The target was the arthropod peptidyl-prolyl cis-trans isomerase Fkbp12.

Target sequence: MGVQVVPIAPGDGSTYPKNGQKVTVHYTGTLDDGTKFDSSRDRNKPFKFTIGKGEVIRGWDEGVAQLSVGQRAKLICSPDYAYGSRGHPGVIPPNSTLTFDVELLKVE

Starting nanobody, numbered sequentially along the chain: QLQLVESGGGLVQAGGSMRLSCAASGSSDYDVYGWHRQAPGKQRELVAAIGRRRTYYDDSVKGRFTISRDNTKNTVYLQMNSLKVEDTAVYYCARRNVLNPALDYWGQGTQVTVSS

Structure prediction before any mutation:
């Protein structure tokens, strides 16, 4: 249970987000059946959030913190690190494991 | 910039029908839209939601309300049939961010009043 980080491409190996920093990512999110439910890449607009503050699901706060700048990885989030038994009505069913293909672009 | 504009509210007799519209400039295919309502003295509650491939309905409105979207007009609709006095509320359109609820956008609301 939790978040599993599966490397796709390396980052700089030295610049890691700290709690409270603003991070900029590209991502594509998929359900277990392979269905894409969201993508910043399709919008051609990176997503920004403040890490470690619960602005996003727990799998992201913990998973993105493990990436260095430039790194691309899959974040495989168990339901309790995502949207749990409630899901996200209209998008994510209850008890869904989510896979995010995330690229860390910037930390500031 | 993004704006959500509700319309279509008003007064209707119980058993009647009404269609609410929500014009949503700047939207994308992955945006999730919801209709919420707030009756006097009650908490705002989700009534229906529509994403790219899925819809959701609260049990209190299943079979009576239908949420839909028109991609050519960037508009989300709530068709409300068999209206009850209990459906009286301010209805809000919302665009829900899947990742971060602090990025949700809310419309100004439109009053729906169902008279007996």

All structures here were computed, so every effect on binding is a prediction rather than a measurement.

Variant 1 changed the nanobody's arginine 53 to serine, arginine 54 to tryptophan and proline 101 to arginine. In CDR2, Arg53 had rested on target Thr35, and Arg54 on target Gly90, Val91 and Pro93; in CDR3, Pro101 had grazed target Glu55. The predicted effect was strongly negative. No reliable binding pose emerged, leaving the cause unresolved.

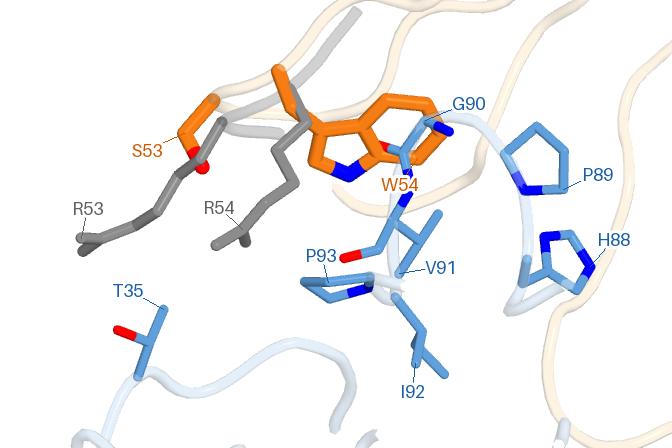
Arginine 54 to tryptophan and arginine 53 to serine, overlaid on the earlier pose near target Thr35 and Val91, with old side chains gray, new ones orange and target residues blue. Throughout, dashed lines are the polar contacts of just the one model drawn; a bond that most other predictions lack is treated as absent in the text.

Variant 2 changed tyrosine 56 to arginine in CDR2, with asparagine 100 to threonine and leucine 103 to asparagine in CDR3. The old residues had touched target Pro89, Glu55 and Phe47, respectively. Against the parent (the best design so far, still the starting one), the predicted effect was sharply negative. The binder could not be placed confidently, perhaps because two nonpolar contacts were disturbed together.

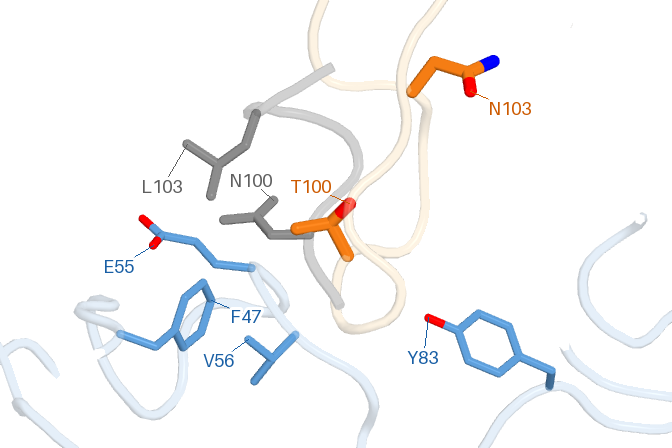
Asparagine 100 to threonine and leucine 103 to asparagine, near target Phe47 and Glu55.

Variant 3 changed only arginine 53 to aspartate, reversing the charge against target Thr35. The predicted effect was neutral, and the parent stayed. Asp53 still touched Thr35, binder Arg54 gained a salt bridge to target Asp33, and binder Asn100 shifted from target Glu55 to Phe47. Position 53 apparently did not need a positive charge.

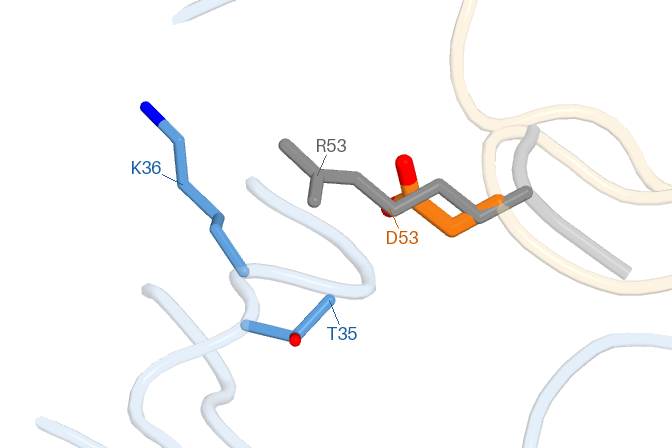
Arginine 53 to aspartate, beside target Thr35 and Lys36.

Variant 4 combined arginine 53 to lysine, leucine 99 to isoleucine and proline 101 to isoleucine. CDR3's Leu99 had occupied the target's aromatic pocket of Tyr27, Phe47, Trp60 and Phe100, while Arg53 met target Thr35 and Pro101 grazed target Glu55. The prediction was essentially unchanged, so nothing was kept. Ile101 gained a backbone hydrogen bond to target Glu55 and contacts with Val56, Ile57 and Tyr83. However, Ile99 missed Phe100 and Lys53 only brushed Thr35, so gains and losses may have cancelled.

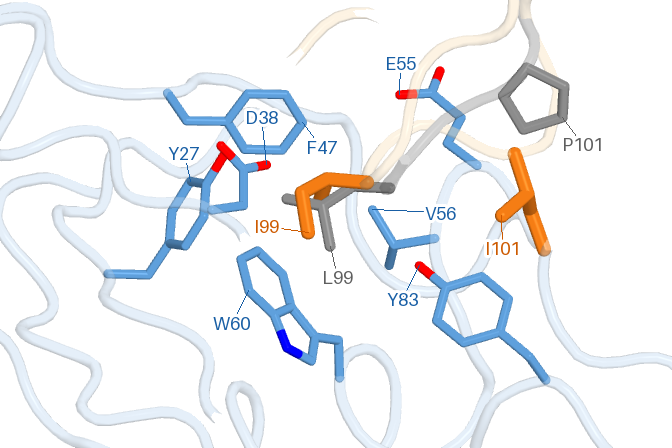
Leucine 99 to isoleucine and proline 101 to isoleucine, among target Tyr27, Glu55 and Trp60.

Variant 5 changed serine 28 to aspartate in CDR1, where the serine had scarcely reached target Arg43. This had a positive predicted effect and became the parent. Asp28 lay against Arg43 in a salt bridge, the likely source of the gain. Binder Tyr30 also reached target Ser39, and binder Arg52 hydrogen-bonded to the target's Lys36 backbone.

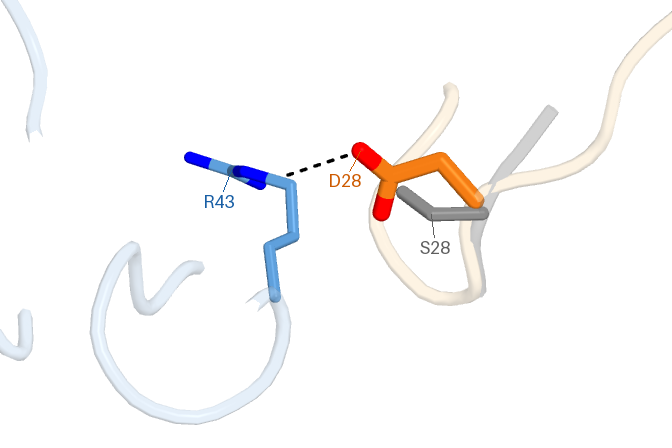
Serine 28 to aspartate, beside target Arg43.

Variant 6 changed aspartate 28 to phenylalanine, isoleucine 50 to glutamate and arginine 96 to tyrosine, one in each CDR. Asp28 had paired with target Arg43, Ile50 had skimmed target Gly90, and Arg96 had leaned on target His88. A large negative effect was predicted. There was no dependable pose; removing the acidic partner of Arg43 may have contributed.

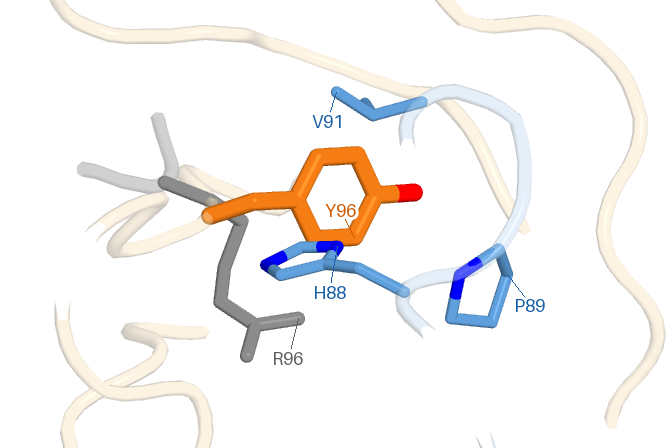
Arginine 96 to tyrosine, near target His88, Pro89 and Val91.

Variant 7 changed arginine 53 to aspartate, arginine 96 to histidine and leucine 99 to methionine. The old residues had touched target Thr35 (lightly), His88 and the aromatic pocket, respectively. The predicted effect was positive, and all three edits were carried forward. Asp53 settled against Thr35, His96 only grazed His88, and Met99 kept the pocket contacts. Binder Arg54 gained the salt bridge to target Asp33, but that had brought no benefit in variant 3, so the contacts did not clearly explain the gain.

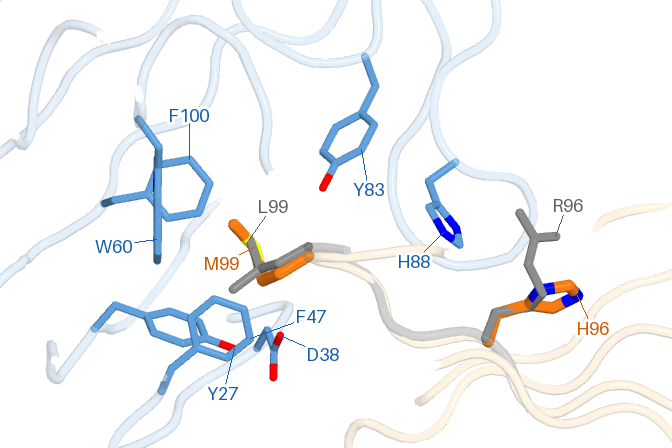
Leucine 99 to methionine and arginine 96 to histidine, near target Trp60, Phe100 and His88.

Variant 8 changed valine 32 to isoleucine, arginine 54 to glutamine and tyrosine 56 to aspartate. Together, these CDR1 and CDR2 residues had covered the target loop at Pro89, Gly90, Val91 and Pro93, with Arg54 also pairing with target Asp33. The effect was predicted to be strongly negative. No convincing complex formed, plausibly because the hold on this loop was disrupted.

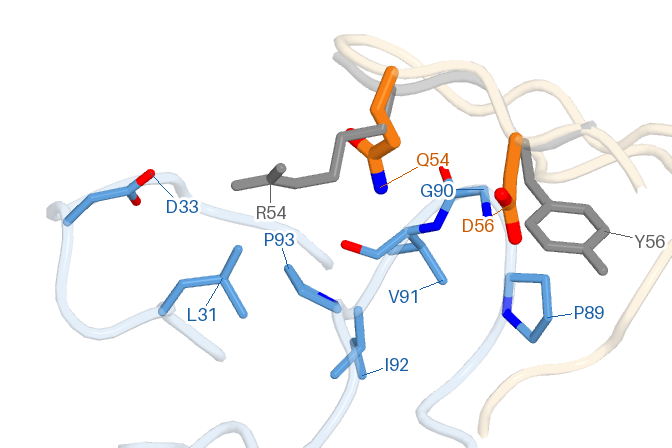
Arginine 54 to glutamine and tyrosine 56 to aspartate, overlaid on the parent's pose near target Asp33 and Pro89.

Variant 9 changed tyrosine 30 to histidine, arginine 52 to glycine and aspartate 53 to glycine. CDR1's Tyr30 had lain along target Lys36 to Ser39 and hydrogen-bonded to target Asp42; the other two had engaged the target's Lys36 backbone and Thr35. The predicted effect was heavily negative. The pose became uncertain, possibly reflecting a smaller ring and a floppier CDR2.

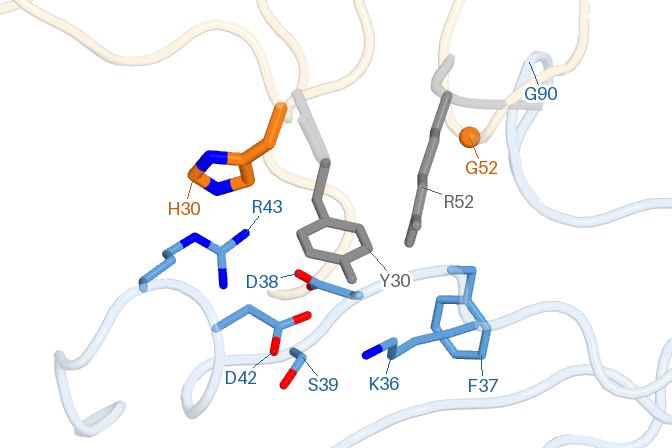
Tyrosine 30 to histidine and arginine 52 to glycine, overlaid on the parent's pose near target Lys36 and Asp42.

Variant 10 changed arginine 54 to glycine, methionine 99 to leucine and alanine 102 to glycine. Arg54 had linked target Asp33 and the Gly90 loop, Met99 had filled the pocket, and Ala102 had lacked a lasting contact. A strongly negative predicted effect followed, without a trustworthy pose. Since earlier parents carried Leu99, losing the Arg54 side chain seemed the likeliest cause.

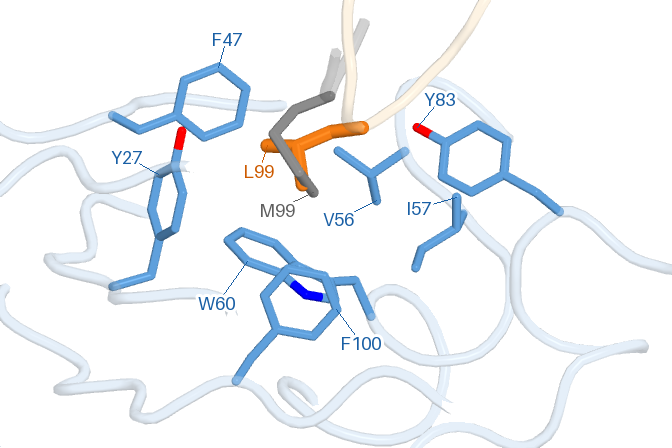
Methionine 99 to leucine, among target Tyr27, Phe47, Trp60 and Phe100.

Variant 11 changed asparagine 97 to glutamate, methionine 99 to isoleucine and proline 101 to leucine, all in CDR3. Met99 had sat in the pocket, while Asn97 and Pro101 had only brushed target His88 and Glu55. With a positive predicted effect, this became the parent. Ile99 retained the pocket contacts, and the Glu97 backbone hydrogen-bonded to His88. Leu101 formed a backbone hydrogen bond with Glu55 and touched target Val56, Ile57 and Tyr83. Replacing proline frees a backbone NH, which may have helped, although similar contacts gave no net gain in variant 4.

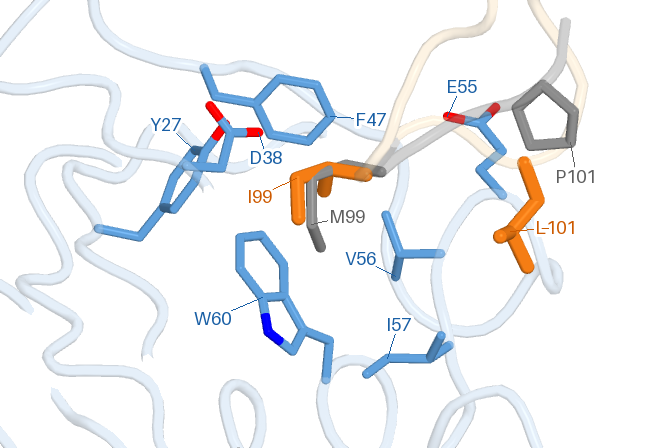
Methionine 99 to isoleucine and proline 101 to leucine, near target Glu55, Val56 and Trp60.

Variant 12 changed isoleucine 50 to leucine, glycine 51 to alanine and valine 98 to tryptophan. Ile50 had grazed target Gly90, whose backbone hydrogen-bonded to that of binder Gly51. CDR3's Val98 had touched target Phe37 and bonded through its backbone to target Tyr83. The predicted effect was large and negative. No pose was reliable; added bulk at 51 or 98 may have crowded the interface.

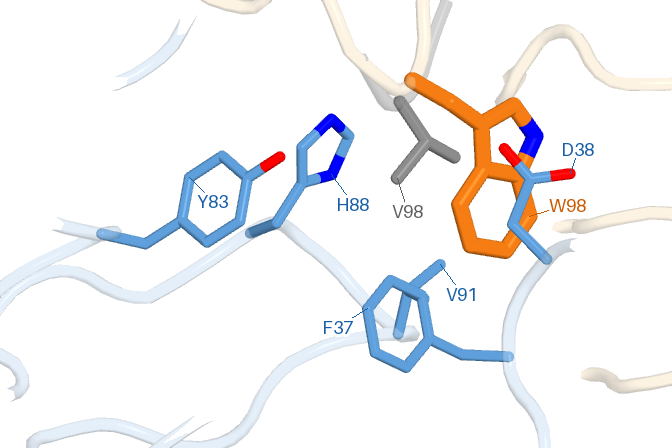
Valine 98 to tryptophan, near target Phe37 and Tyr83.

Variant 13 changed aspartate 28 to tyrosine, arginine 54 to isoleucine and tyrosine 56 to threonine. The first two had formed salt bridges to target Arg43 and Asp33, and Tyr56 had rested on target Pro89. Together the edits had a strongly negative predicted effect. Tyr28 and Thr56 hydrogen-bonded to the target backbone at Ser39 and Gly90, but both salt bridges vanished, and binder Tyr30, Arg52 and Asp53 lost contacts. The new hydrogen bonds apparently could not compensate.

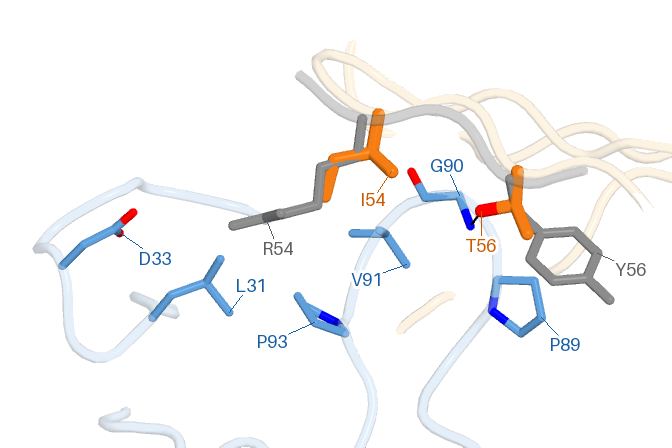
Arginine 54 to isoleucine and tyrosine 56 to threonine, near target Asp33, Pro89 and Gly90.

Variant 14 changed tyrosine 33 to phenylalanine, asparagine 100 to arginine and alanine 102 to glycine. Binder Tyr33, in CDR1, had made no persistent contact, Asn100 had touched target Phe47, and Ala102 had skimmed target Glu55. The predicted effect was positive, and all three edits entered the parent. Arg100 kept Phe47, hydrogen-bonded to the target's Lys48 backbone and formed a salt bridge with Glu55. Binder His96 settled onto target His88, while Leu101 left target Tyr83. As Phe33 and Gly102 made no stable contact, Arg100 was the probable contributor, though it was not tested alone.

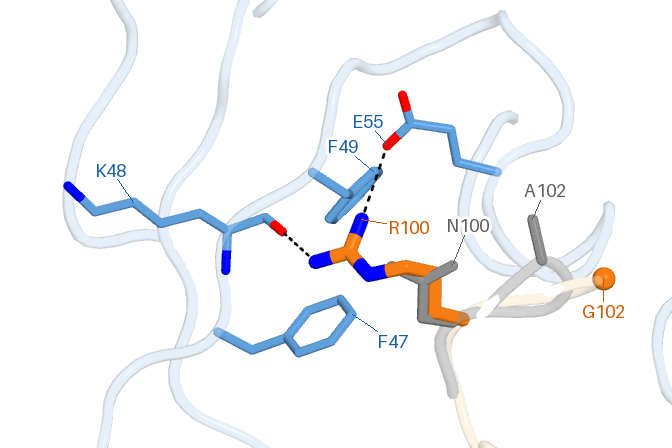
Asparagine 100 to arginine and alanine 102 to glycine, near target Phe47, Lys48 and Glu55.

Variant 15 changed glycine 51 to tyrosine, glutamate 97 to glutamine and isoleucine 99 to leucine. The Gly51 and Glu97 backbones had bonded to target Gly90 and His88, and Ile99 had occupied the pocket. The predicted effect was steeply negative. Tyr51 engaged target Asp38 and Arg43 instead of Gly90, Gln97 kept its bond, and Leu99 missed target Phe100. Binder Asp28 lost its salt bridge, Tyr30 left target Phe37 and Asp38, and binder Arg52 approached the like-charged Arg43. The bulky tyrosine may have displaced the binder.

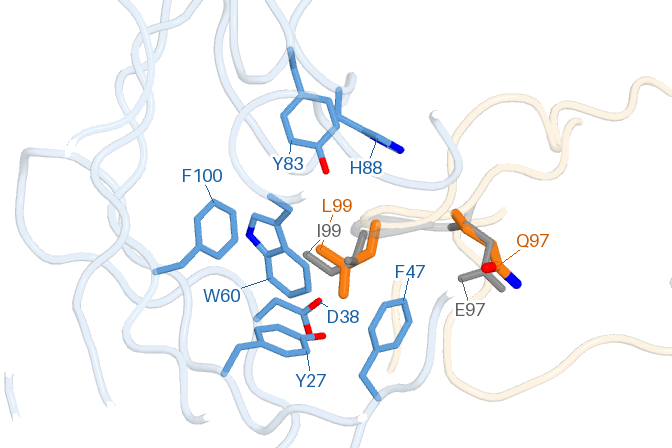
Isoleucine 99 to leucine and glutamate 97 to glutamine, near target Trp60, His88 and Phe100.

Variant 16 changed alanine 49 to serine, valine 98 to arginine and isoleucine 99 to methionine. The old residues had touched target Pro89, Phe37 and the pocket, respectively. A negative effect was predicted. Ser49 hydrogen-bonded to the target's Pro89 and Gly90 backbone, and Met99 kept the pocket contacts. Arg98 traded Phe37 for a salt bridge with target Asp38 but lay near target Arg43, which lost its contact with binder Tyr30 and its salt bridge with binder Asp31. Charge repulsion may have outweighed the new bonds.

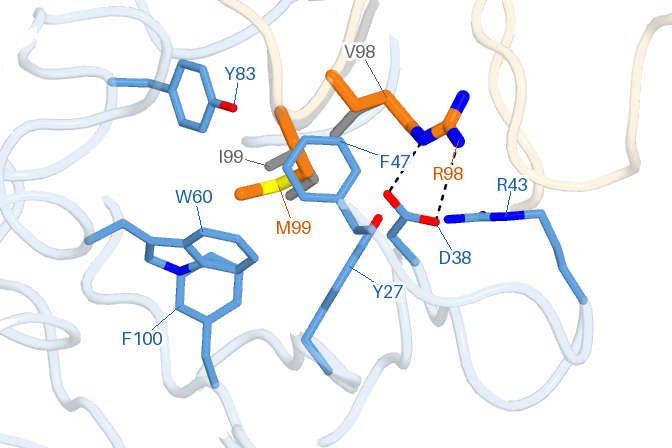
Isoleucine 99 to methionine and valine 98 to arginine, near target Asp38, Arg43 and Trp60.

The best design was variant 14, predicted to bind far better than the start. It carried Asp28, Phe33, Asp53, His96, Glu97, Ile99, Arg100, Leu101 and Gly102.

Final sequence: QLQLVESGGGLVQAGGSMRLSCAASGSDDYDVFGWHRQAPGKQRELVAAIGRDRTYYDDSVKGRFTISRDNTKNTVYLQMNSLKVEDTAVYYCARHEVIRLGLDYWGQGTQVTVSS

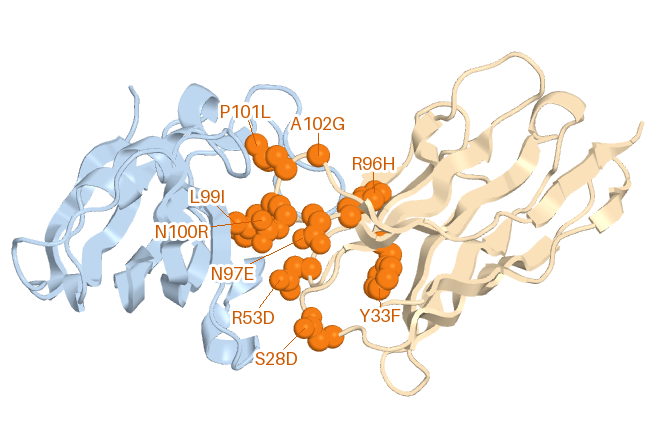
The final complex, with the target pale blue, the binder pale orange and side chains differing from the start as orange spheres.

The predictions favored a hydrophobic side chain at binder position 99 for the aromatic pocket, where leucine, methionine and isoleucine all fitted. Beside it, they favored Val98 against target Phe37, Arg100 reaching target Glu55, and Leu101 offering a backbone hydrogen bond and nonpolar contact. In CDR1, an aspartate at 28 facing target Arg43 was the only gain isolated by a single edit, with binder Tyr30 and Asp31 engaging the same region. The best designs also kept Gly51, Arg54 and Tyr56 against the target's Pro89 to Pro93 loop.

The predictions disfavored replacing binder Arg54 or Tyr56, putting an aromatic at 28, enlarging 51 or 98, and bringing positive charge near target Arg43, although each of these warnings rested on combined edits.